# Binding a RelE/ParE family toxin

A lone tyrosine is the only aromatic residue at this site on a type II toxin-antitoxin system RelE/ParE family toxin from an unclassified Brevundimonas. The rest of the site, mostly helix with a little strand, mixes small hydrophobic side chains with polar and charged ones.

The target sequence: MIFSVSPRLAAARDVEETVDYYAMEAGQKIADRFVNALAKAYDRLAHAPEAGSPLVGAALGLNGLRTWPIAGFPYLICYQAGNGVIDIWRVLHAQRDLGKALSTSTH

The starting minibinder, 83 residues long: MLQEMLELFDKVLDAETEEEMEKAFSKMKELRDKVDDEDSPVVQIYDLASLLRDRLKRNPENREVYKKVGKFLVKLMVKNILQ

Predicted starting complex, target first:
Amino acid sequence: MIFSVSPRLAAARDVEETVDYYAMEAGQKIADRFVNALAKAYDRLAHAPEAGSPLVGAALGLNGLRTWPIAGFPYLICYQAGNGVIDIWRVLHAQRDLGKALSTSTH
Amino acid sequence: MLQEMLELFDKVLDAETEEEMEKAFSKMKELRDKVDDEDSPVVQIYDLASLLRDRLKRNPENREVYKKVGKFLVKLMVKNILQ
């Protein structure tokens, strides 16, 4: 079964901001590689919904939340899987305080 | 209204001139202003367009990657809405 990837607006904003960051700071080629790596990561989660680590979710009391790394970049996909959907909450730099970033989901 | 927003979103991204982009974005704002629900897909697509418009205006040399990511994201966002 292949799950449908559904990014929240906050996750879409995270991605756009990251693409802009790499385009401005490292060049279009690296920004393009980020988009390709993100697309591959989303596809892998669609095929393997439970591949991501539950450890951050468990530590934060966010039942069902998992994280999955974007290959070649220091970014994590924060998502929940269920009912045939990969619900993408955020895409955040791995060094960021994930507890604080995820607790402000009013965005 | 959603289909019209999606067509305008594409026009913002594919605009060949700043004038063309601003005209499409202004129409998006008119449609967005008719909606009170902040969780509406219309509002969400508008918010994404606003971010990409700012990038396209400020850094047009990065146009291809901004278009690529914008079309990638909106396609995923609407896939679950249209079902």
């Amino acid at each position: 079964m292949i799950f449908s990837v559904s990014p929240r607006l906050a996750a879409a904003r995270d991605v756009e901001e990251t693409v802009d960051y790499y385009a401005m700071e490292a060049g279009q080629k690296i920004a393009d590689r980020f988009v390709n790596a993100l697309a591959k990561a989303y596809d892998r989660l669609a095929h393997a919904p439970e591949a991501g680590s539950p450890l951050v979710g468990a530590a934060l009391g966010l039942n069902g939340l998992r994280t999955w790394p974007i290959a070649g970049f220091p970014y994590l996909i924060c998502y929940q899987a269920g009912n045939g959907v990969i619900d993408i909450w955020r895409v955040l730099h791995a060094q960021r305080d994930l507890g604080k970033a995820l607790s402000t989901s009013t965005h | 209204m959603l289909q019209e927003m999606l067509e305008l979103f594409d026009k913002v991204l594919d605009a060949e001139t700043e004038e063309e982009m601003e005209k499409a974005f202004s129409k998006m704002k008119e449609l967005r202003d008719k909606v009170d629900d902040e969780d509406s897909p219309v509002v969400q697509i508008y918010d994404l367009a606003s971010l990409l418009r700012d990038r396209l205006k400020r850094n047009p040399e990065n146009r291809e990657v901004y278009k690529k990511v914008g079309k990638f994201l909106v396609k995923l966002m609407v896939k679950n809405i249209l079902q």

None of these binders has been made or tested, and all structures and outcomes are computed. Each candidate is compared with the reference, the best design so far, which is initially the starting sequence. Substitutions are always in the binder, which meets the target through its third and fourth helices and the loop between them.

## Arginine in place of Gln44, alanine of Arg55, phenylalanine of Leu76

In the binder's third helix, Gln44 rests on target Leu9, and Arg55 forms salt bridges with target Glu16 and Asp20. In the fourth, Leu76 lies against target Pro7 and Tyr42. According to the structural model, these substitutions greatly weaken binding.

The binder shifts, with Arg44 hydrogen-bonding to target Ser6 and the Pro7 backbone, and Phe76 meeting target Val5 and Tyr42. Ala55 still touches target Glu16 but cannot pair with a charge, a plausible cost that the binder's Arg58, now bridging to that glutamate, may not repay.

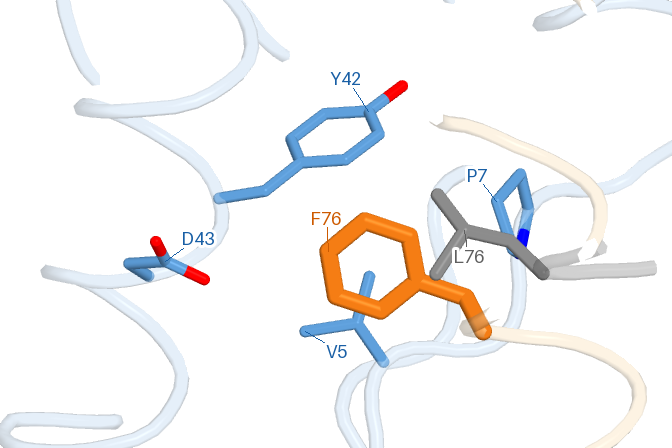
Phenylalanine in place of Leu76 near target Val5, Pro7 and Tyr42, with the old side chain gray, the new one orange and the target's residues blue. The close-ups each come from a single predicted structure, whose polar contacts are dashed; the text counts only contacts that most of the models share.

## Phenylalanine in place of Leu51 and Leu73, histidine of Arg55

The binder's Leu51 covers target Arg13 and Glu16, Leu73 sits on target Ala12 and Val15, and Arg55 pairs with the two acids. Predicted affinity falls far below that of the reference.

Both phenylalanines keep the leucines' partners, Phe51 adding target Glu17 and Phe73 target Pro7. His55, shorter than arginine and mostly uncharged, merely rests on target Asp20, and the binder's Asp47 loses its salt bridge to target Arg13. The extra packing probably cannot replace the ion pairs.

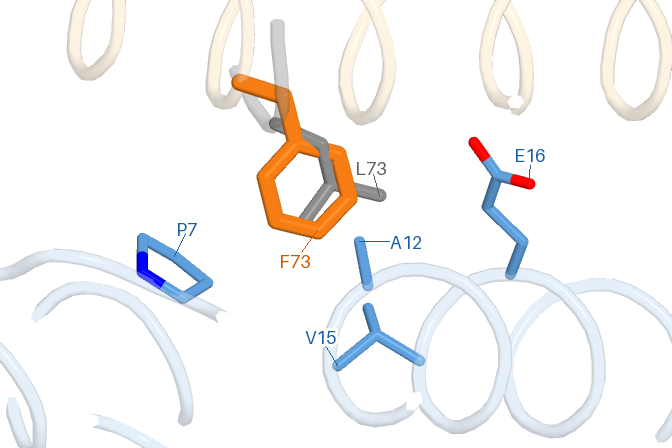
Phenylalanine in place of Leu73, with target Pro7, Ala12, Val15 and Glu16.

## Phenylalanine in place of Asn62, alanine of Val69, proline of Asn80

Asn62, in the binder's loop, touches target Ala23. In the fourth helix, Val69 fits against target Val19 and Val35, and Asn80 hydrogen-bonds to target Ser4 and Ser6. This candidate is predicted to bind about as well as the reference.

Phe62 spreads across target Ala23, Met24, Gly27 and Gln28, while Ala69 and Pro80 only graze the target. A gain in the loop may offset losses along the helix.

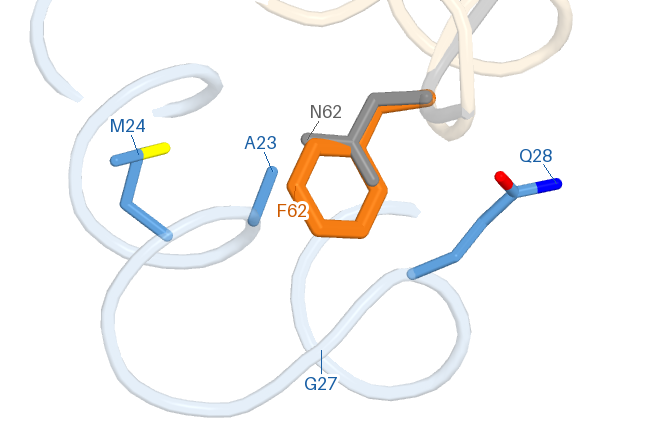
Phenylalanine in place of Asn62, with target Ala23, Met24, Gly27 and Gln28.

## Glutamine in place of Glu61, Val65 and Lys68

The backbone of the binder's Glu61 hydrogen-bonds to target Gln28, and Val65 nestles against target Val19 and Ala31. Lys68 lies on target Val35, forming a salt bridge with Asp32 and a hydrogen bond with Asn36. The change amounts to a large loss in computed binding.

No reliable binding mode emerges. Glutamine would bring a polar group to a hydrophobic spot at position 65 and remove the charge at 68, and either could be costly.

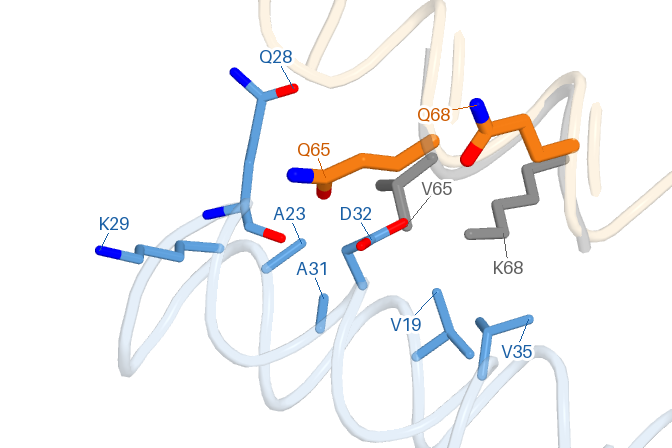
Glutamine in place of Val65 and Lys68, laid onto the earlier pose, with target Val19, Ala31, Asp32 and Val35.

## Lysine in place of Val65, serine of Lys79

While the binder's Val65 sits against target Val19 and Ala31, Lys79 only brushes target Ser4. As modeled, the pair appears to impair binding severely.

The binder cannot be placed with confidence. Since Lys79 makes so little contact, the likelier cause is a long, charged side chain in the valine's hydrophobic niche.

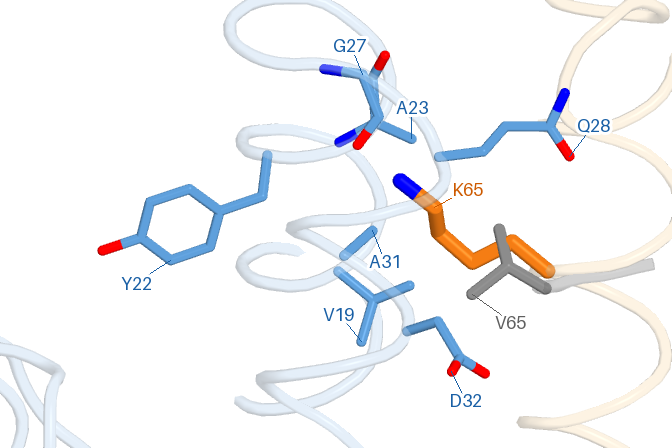
Lysine in place of Val65, laid onto the earlier pose, with target Val19, Ala23 and Ala31.

## Glutamate in place of Leu51, asparagine of Arg55, methionine of Asn62

The binder's Leu51 and Arg55 both contact target Glu16, and Asn62 meets target Ala23. The model indicates much weaker binding.

The arrangement of the complex is uncertain. Removing a positive charge and adding a negative one beside the target's acids would plausibly turn attraction into repulsion.

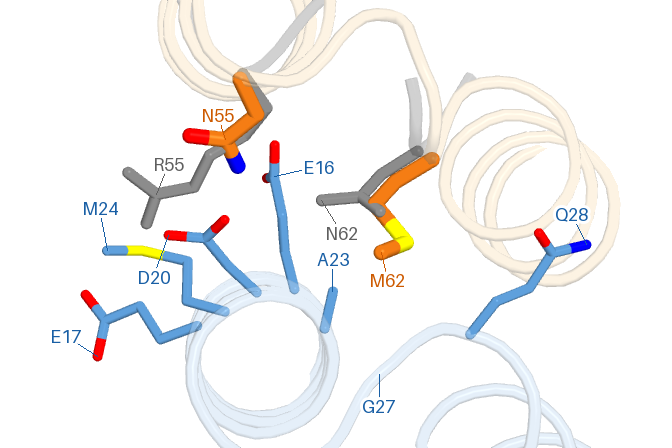
Asparagine in place of Arg55 and methionine in place of Asn62, with target Glu16, Asp20, Ala23 and Met24.

## Tryptophan in place of Asp47, threonine of Asn62, phenylalanine of Leu76

The binder's Asp47 touches target Leu9 and pairs with Arg13, Asn62 meets target Ala23, and Leu76 rests on target Pro7 and Tyr42. Expected affinity stands well below the reference's.

Trp47 keeps target Leu9 but has no salt bridge, Thr62 adds target Gln28, and Phe76 adds target Val5. The binder's Val65 and Val69 both lose target Val19, suggesting that bulkier side chains prop the helices out of position.

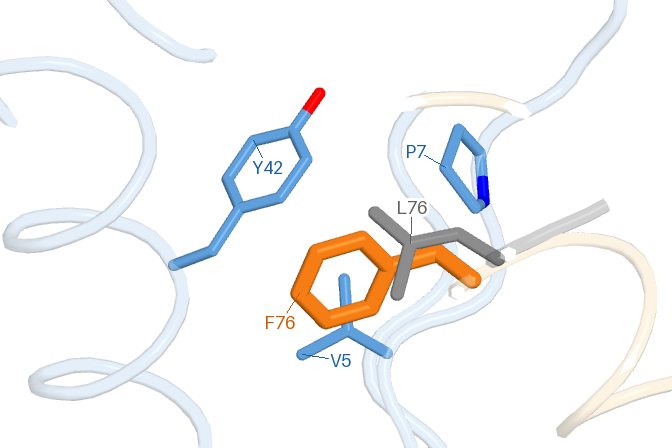
Phenylalanine in place of Leu76, with target Val5, Pro7 and Tyr42.

## Isoleucine in place of Arg55 and Phe72

The binder's Arg55 bridges target Glu16 and Asp20, and Phe72 covers target Leu38, Ala39 and Tyr42. The candidate brings a large predicted loss of affinity.

It has no dependable pose. Isoleucine offers neither the arginine's charge nor the ring's broad face, so both positions may contribute.

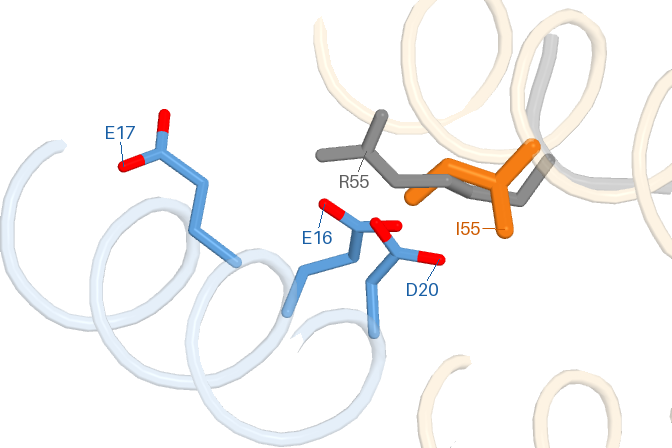
Isoleucine in place of Arg55, laid onto the earlier pose, with target Glu16, Glu17 and Asp20.

## Arginine in place of Leu52, tyrosine of Arg55, lysine of Val69

The binder's Leu52 leans on target Glu16 alongside Arg55, and Val69 lies against target Val19 and Val35. These substitutions count as a heavy loss for modeled binding.

No convincing complex results. Lys69 would bury a charge against the target's valines, and Arg52 may be poorly placed to take over the ion pairs that Tyr55 cannot make.

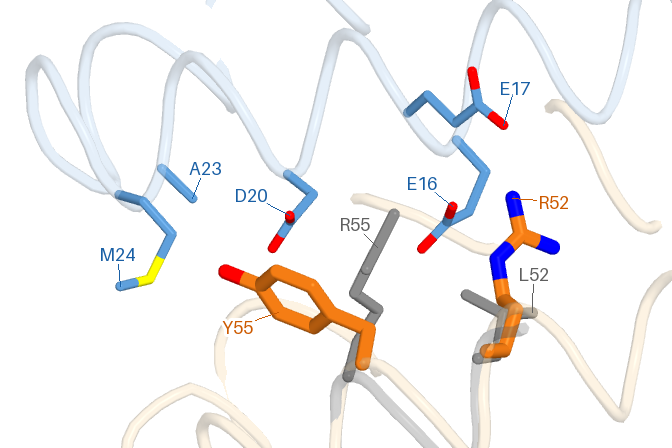
Tyrosine in place of Arg55 and arginine in place of Leu52, laid onto the earlier pose, with target Glu16, Glu17 and Asp20.

## Asparagine in place of Asp10, phenylalanine of Asn62

Asp10, in the binder's first helix, has no lasting contact with the target, while Asn62 touches target Ala23. In the model, the pair appears to enhance binding, and this candidate becomes the reference.

Phe62 covers target Ala23, Met24 and Gln28, although the binder's Asn59 and Glu61 lose their contacts there. Asn10 stays clear of the target, so the ring's broader packing is the likelier cause, though it is not tested alone.

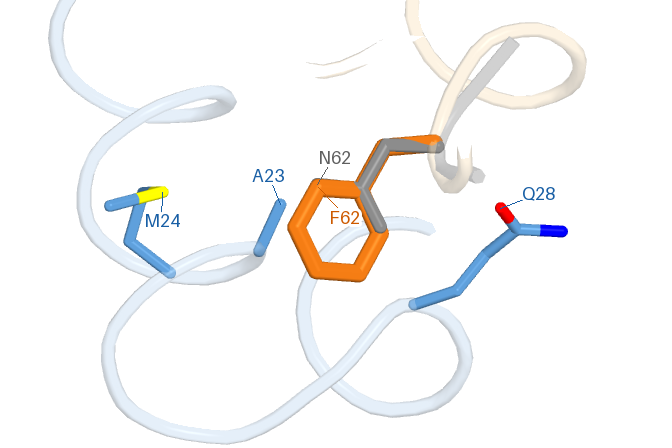
Phenylalanine in place of Asn62, with target Ala23, Met24 and Gln28.

## Glutamate in place of Asp47 and Met77, alanine of Arg63

The binder's Asp47 contacts target Leu9 and Arg13. In the fourth helix, Arg63 skims target Gln28, and Met77 skims target Pro7, Leu9 and Ala12. According to the model, binding decreases.

Glu47 keeps the aspartate's contacts, salt bridge included, and Ala63 still skims target Gln28. Glu77 grazes only target Pro7, and the binder's Gln44 leaves target Leu9. A charge beside this hydrophobic patch may be responsible.

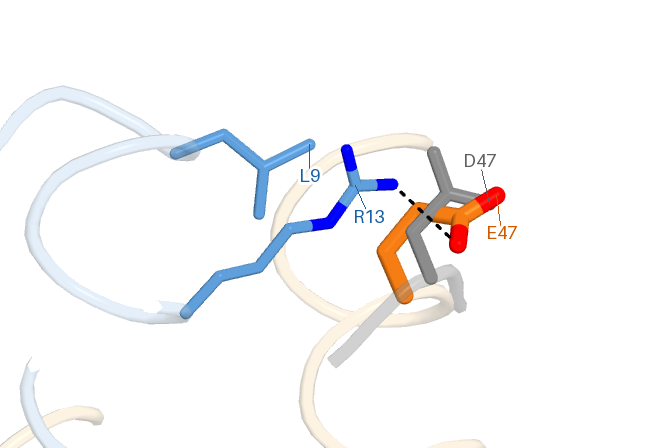
Glutamate in place of Asp47, with target Leu9 and Arg13.

## Alanine in place of Val65, glutamate of Tyr66, glutamine of Phe72

The binder's Val65 now touches target Val19, Gln28, Ala31 and Asp32. Tyr66 hydrogen-bonds to target Asp20, and Phe72 covers target Leu38, Ala39 and Tyr42. Predicted affinity drops far beneath the reference's.

The binder lands elsewhere, with Ala65 on target Trp68 and Pro69, Glu66 on target Ser53, and Gln72 on target Ala94. Lost hydrophobic packing and an acid facing target Asp20 probably make the original site unattractive.

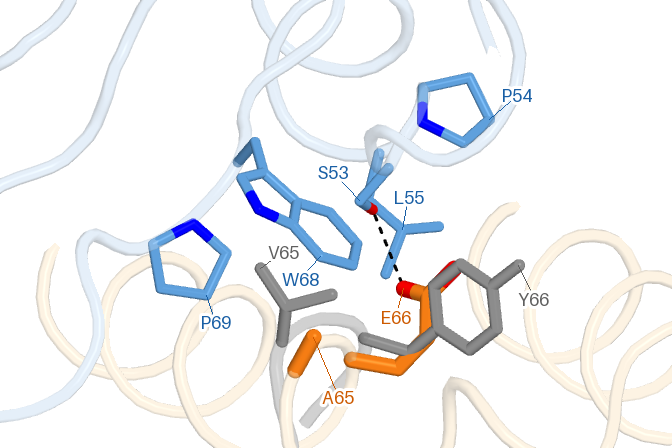
Alanine in place of Val65 and glutamate in place of Tyr66, with the old binder laid onto the new pose near target Ser53, Trp68 and Pro69.

## Alanine in place of Val43, asparagine of Gln44, glutamate of Asp47

In the binder's third helix, Val43 makes no steady target contact. Gln44 and Asp47 rest on target Leu9, and Asp47 also pairs with target Arg13. The candidate gives a predicted gain in affinity and becomes the reference, retaining Asn10 and Phe62.

Asn44 and Glu47 stay on target Leu9, Ala43 remains out of contact, and the binder's Asn59 regains target Met24. The salt bridge to target Arg13 disappears, so it seems dispensable. These contacts do not readily explain the gain.

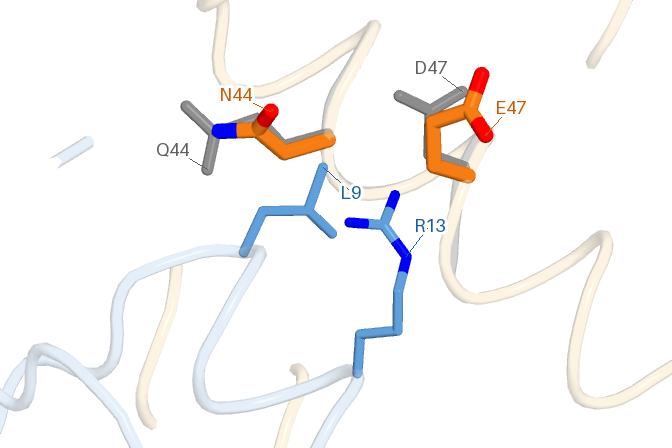
Glutamate in place of Asp47 and asparagine in place of Gln44, with target Leu9 and Arg13.

## Arginine in place of Asn44, serine of Lys68, glutamine of Leu76

The binder's Asn44 touches target Leu9, Lys68 engages target Asp32, Val35 and Asn36, and Leu76 lies on target Val5, Pro7 and Tyr42. The result is a major setback for computed binding.

The model settles on no trustworthy placement. Serine cannot form the lysine's salt bridge, and glutamine is ill suited to the leucine's hydrophobic surroundings, so the harm may be shared.

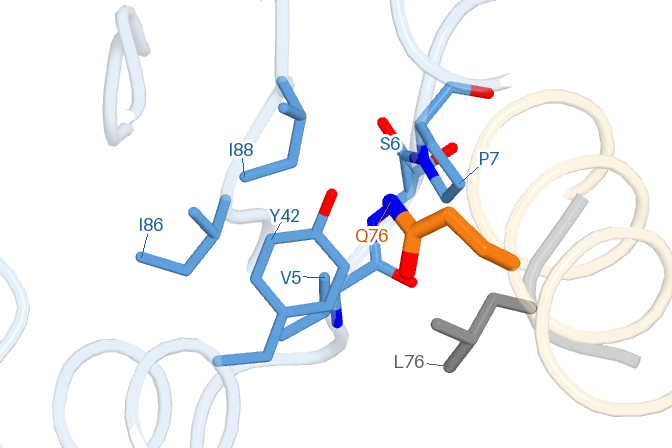
Glutamine in place of Leu76, laid onto the earlier pose, with target Val5, Pro7 and Tyr42.

## Arginine in place of Asn59, alanine of Ile81

Asn59, in the binder's loop, rests on target Met24, while Ile81 has no persistent target contact. As modeled, binding appears essentially unaffected, and the reference stays.

Arg59 barely reaches target Met24, and Ala81 finds no partner. Both positions seem peripheral.

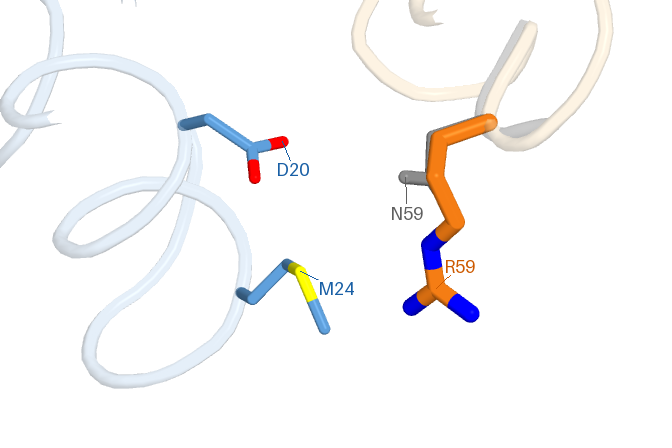
Arginine in place of Asn59, with target Asp20 and Met24.

## Lysine in place of Glu16 and Arg58, arginine of Asn59

The binder's own Glu16, in a loop, and Arg58, in the third helix, make no steady target contact, while Asn59 touches target Met24. The model leaves binding about unchanged, and the reference stays.

Neither lysine engages the target. Arg59 rests on target Met24 and forms a salt bridge with Asp20, but the binder's Phe62 loses that methionine. The new ion pair may add little where the binder's Arg55 already serves the same acid.

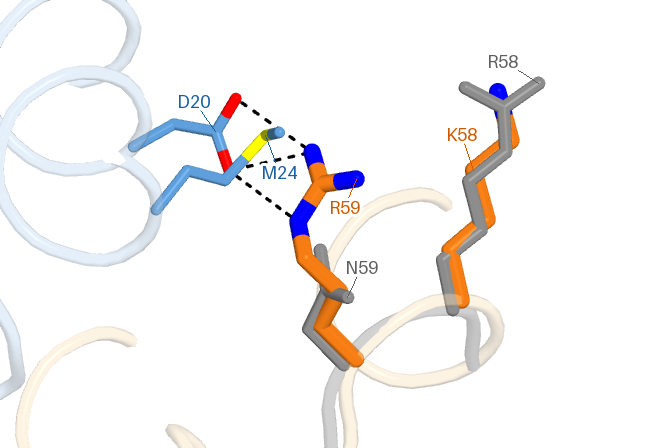
Arginine in place of Asn59 and lysine in place of Arg58, with target Asp20 and Met24.

## The resulting design

The best design carries asparagine in place of Asp10 and Gln44, alanine in place of Val43, glutamate in place of Asp47 and phenylalanine in place of Asn62. It is predicted to bind better than the starting design, through a confidently modeled interface.

Its sequence: MLQEMLELFNKVLDAETEEEMEKAFSKMKELRDKVDDEDSPVANIYELASLLRDRLKRNPEFREVYKKVGKFLVKLMVKNILQ

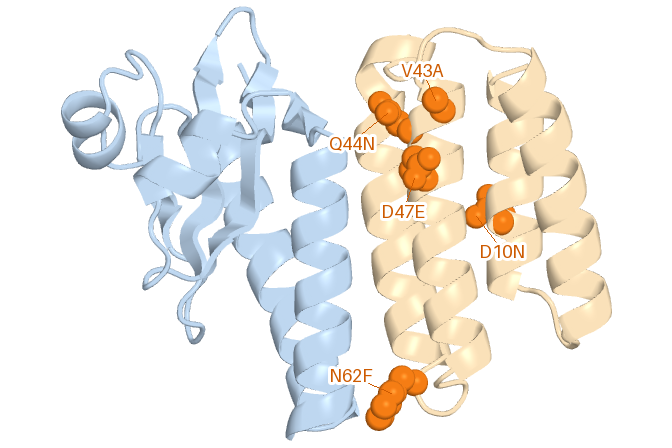
The whole final complex, with the target pale blue, the binder pale orange and the side chains that differ from the start as orange spheres.

## What this target wants from a binder

Because the substitutions come in groups, each position's role is an inference. The predictions favor a hydrophobic stripe along the binder's fourth helix: compact Val65 and Val69 against target Val19, Ala31 and Val35, Leu73 on target Ala12 and Val15, and Phe72 and Leu76 around target Tyr42.

Beside that stripe, they favor Arg55 paired with target Glu16 and Asp20, Tyr66 hydrogen-bonded to the same aspartate, and Lys68 paired with target Asp32. Every candidate lacking one of these three binder residues fares far worse in the model. Leu51 and Leu52 add packing around target Glu16, and the loop appears to benefit from an aromatic ring at position 62, over target Ala23 and Met24. Binder positions 59 and 81 look tolerant, and 44 and 47 accept modest polar replacements beside target Leu9.

The predictions disfavor polar or charged side chains in the stripe, acids facing target Glu16 and Asp20, and larger rings in place of the interface leucines.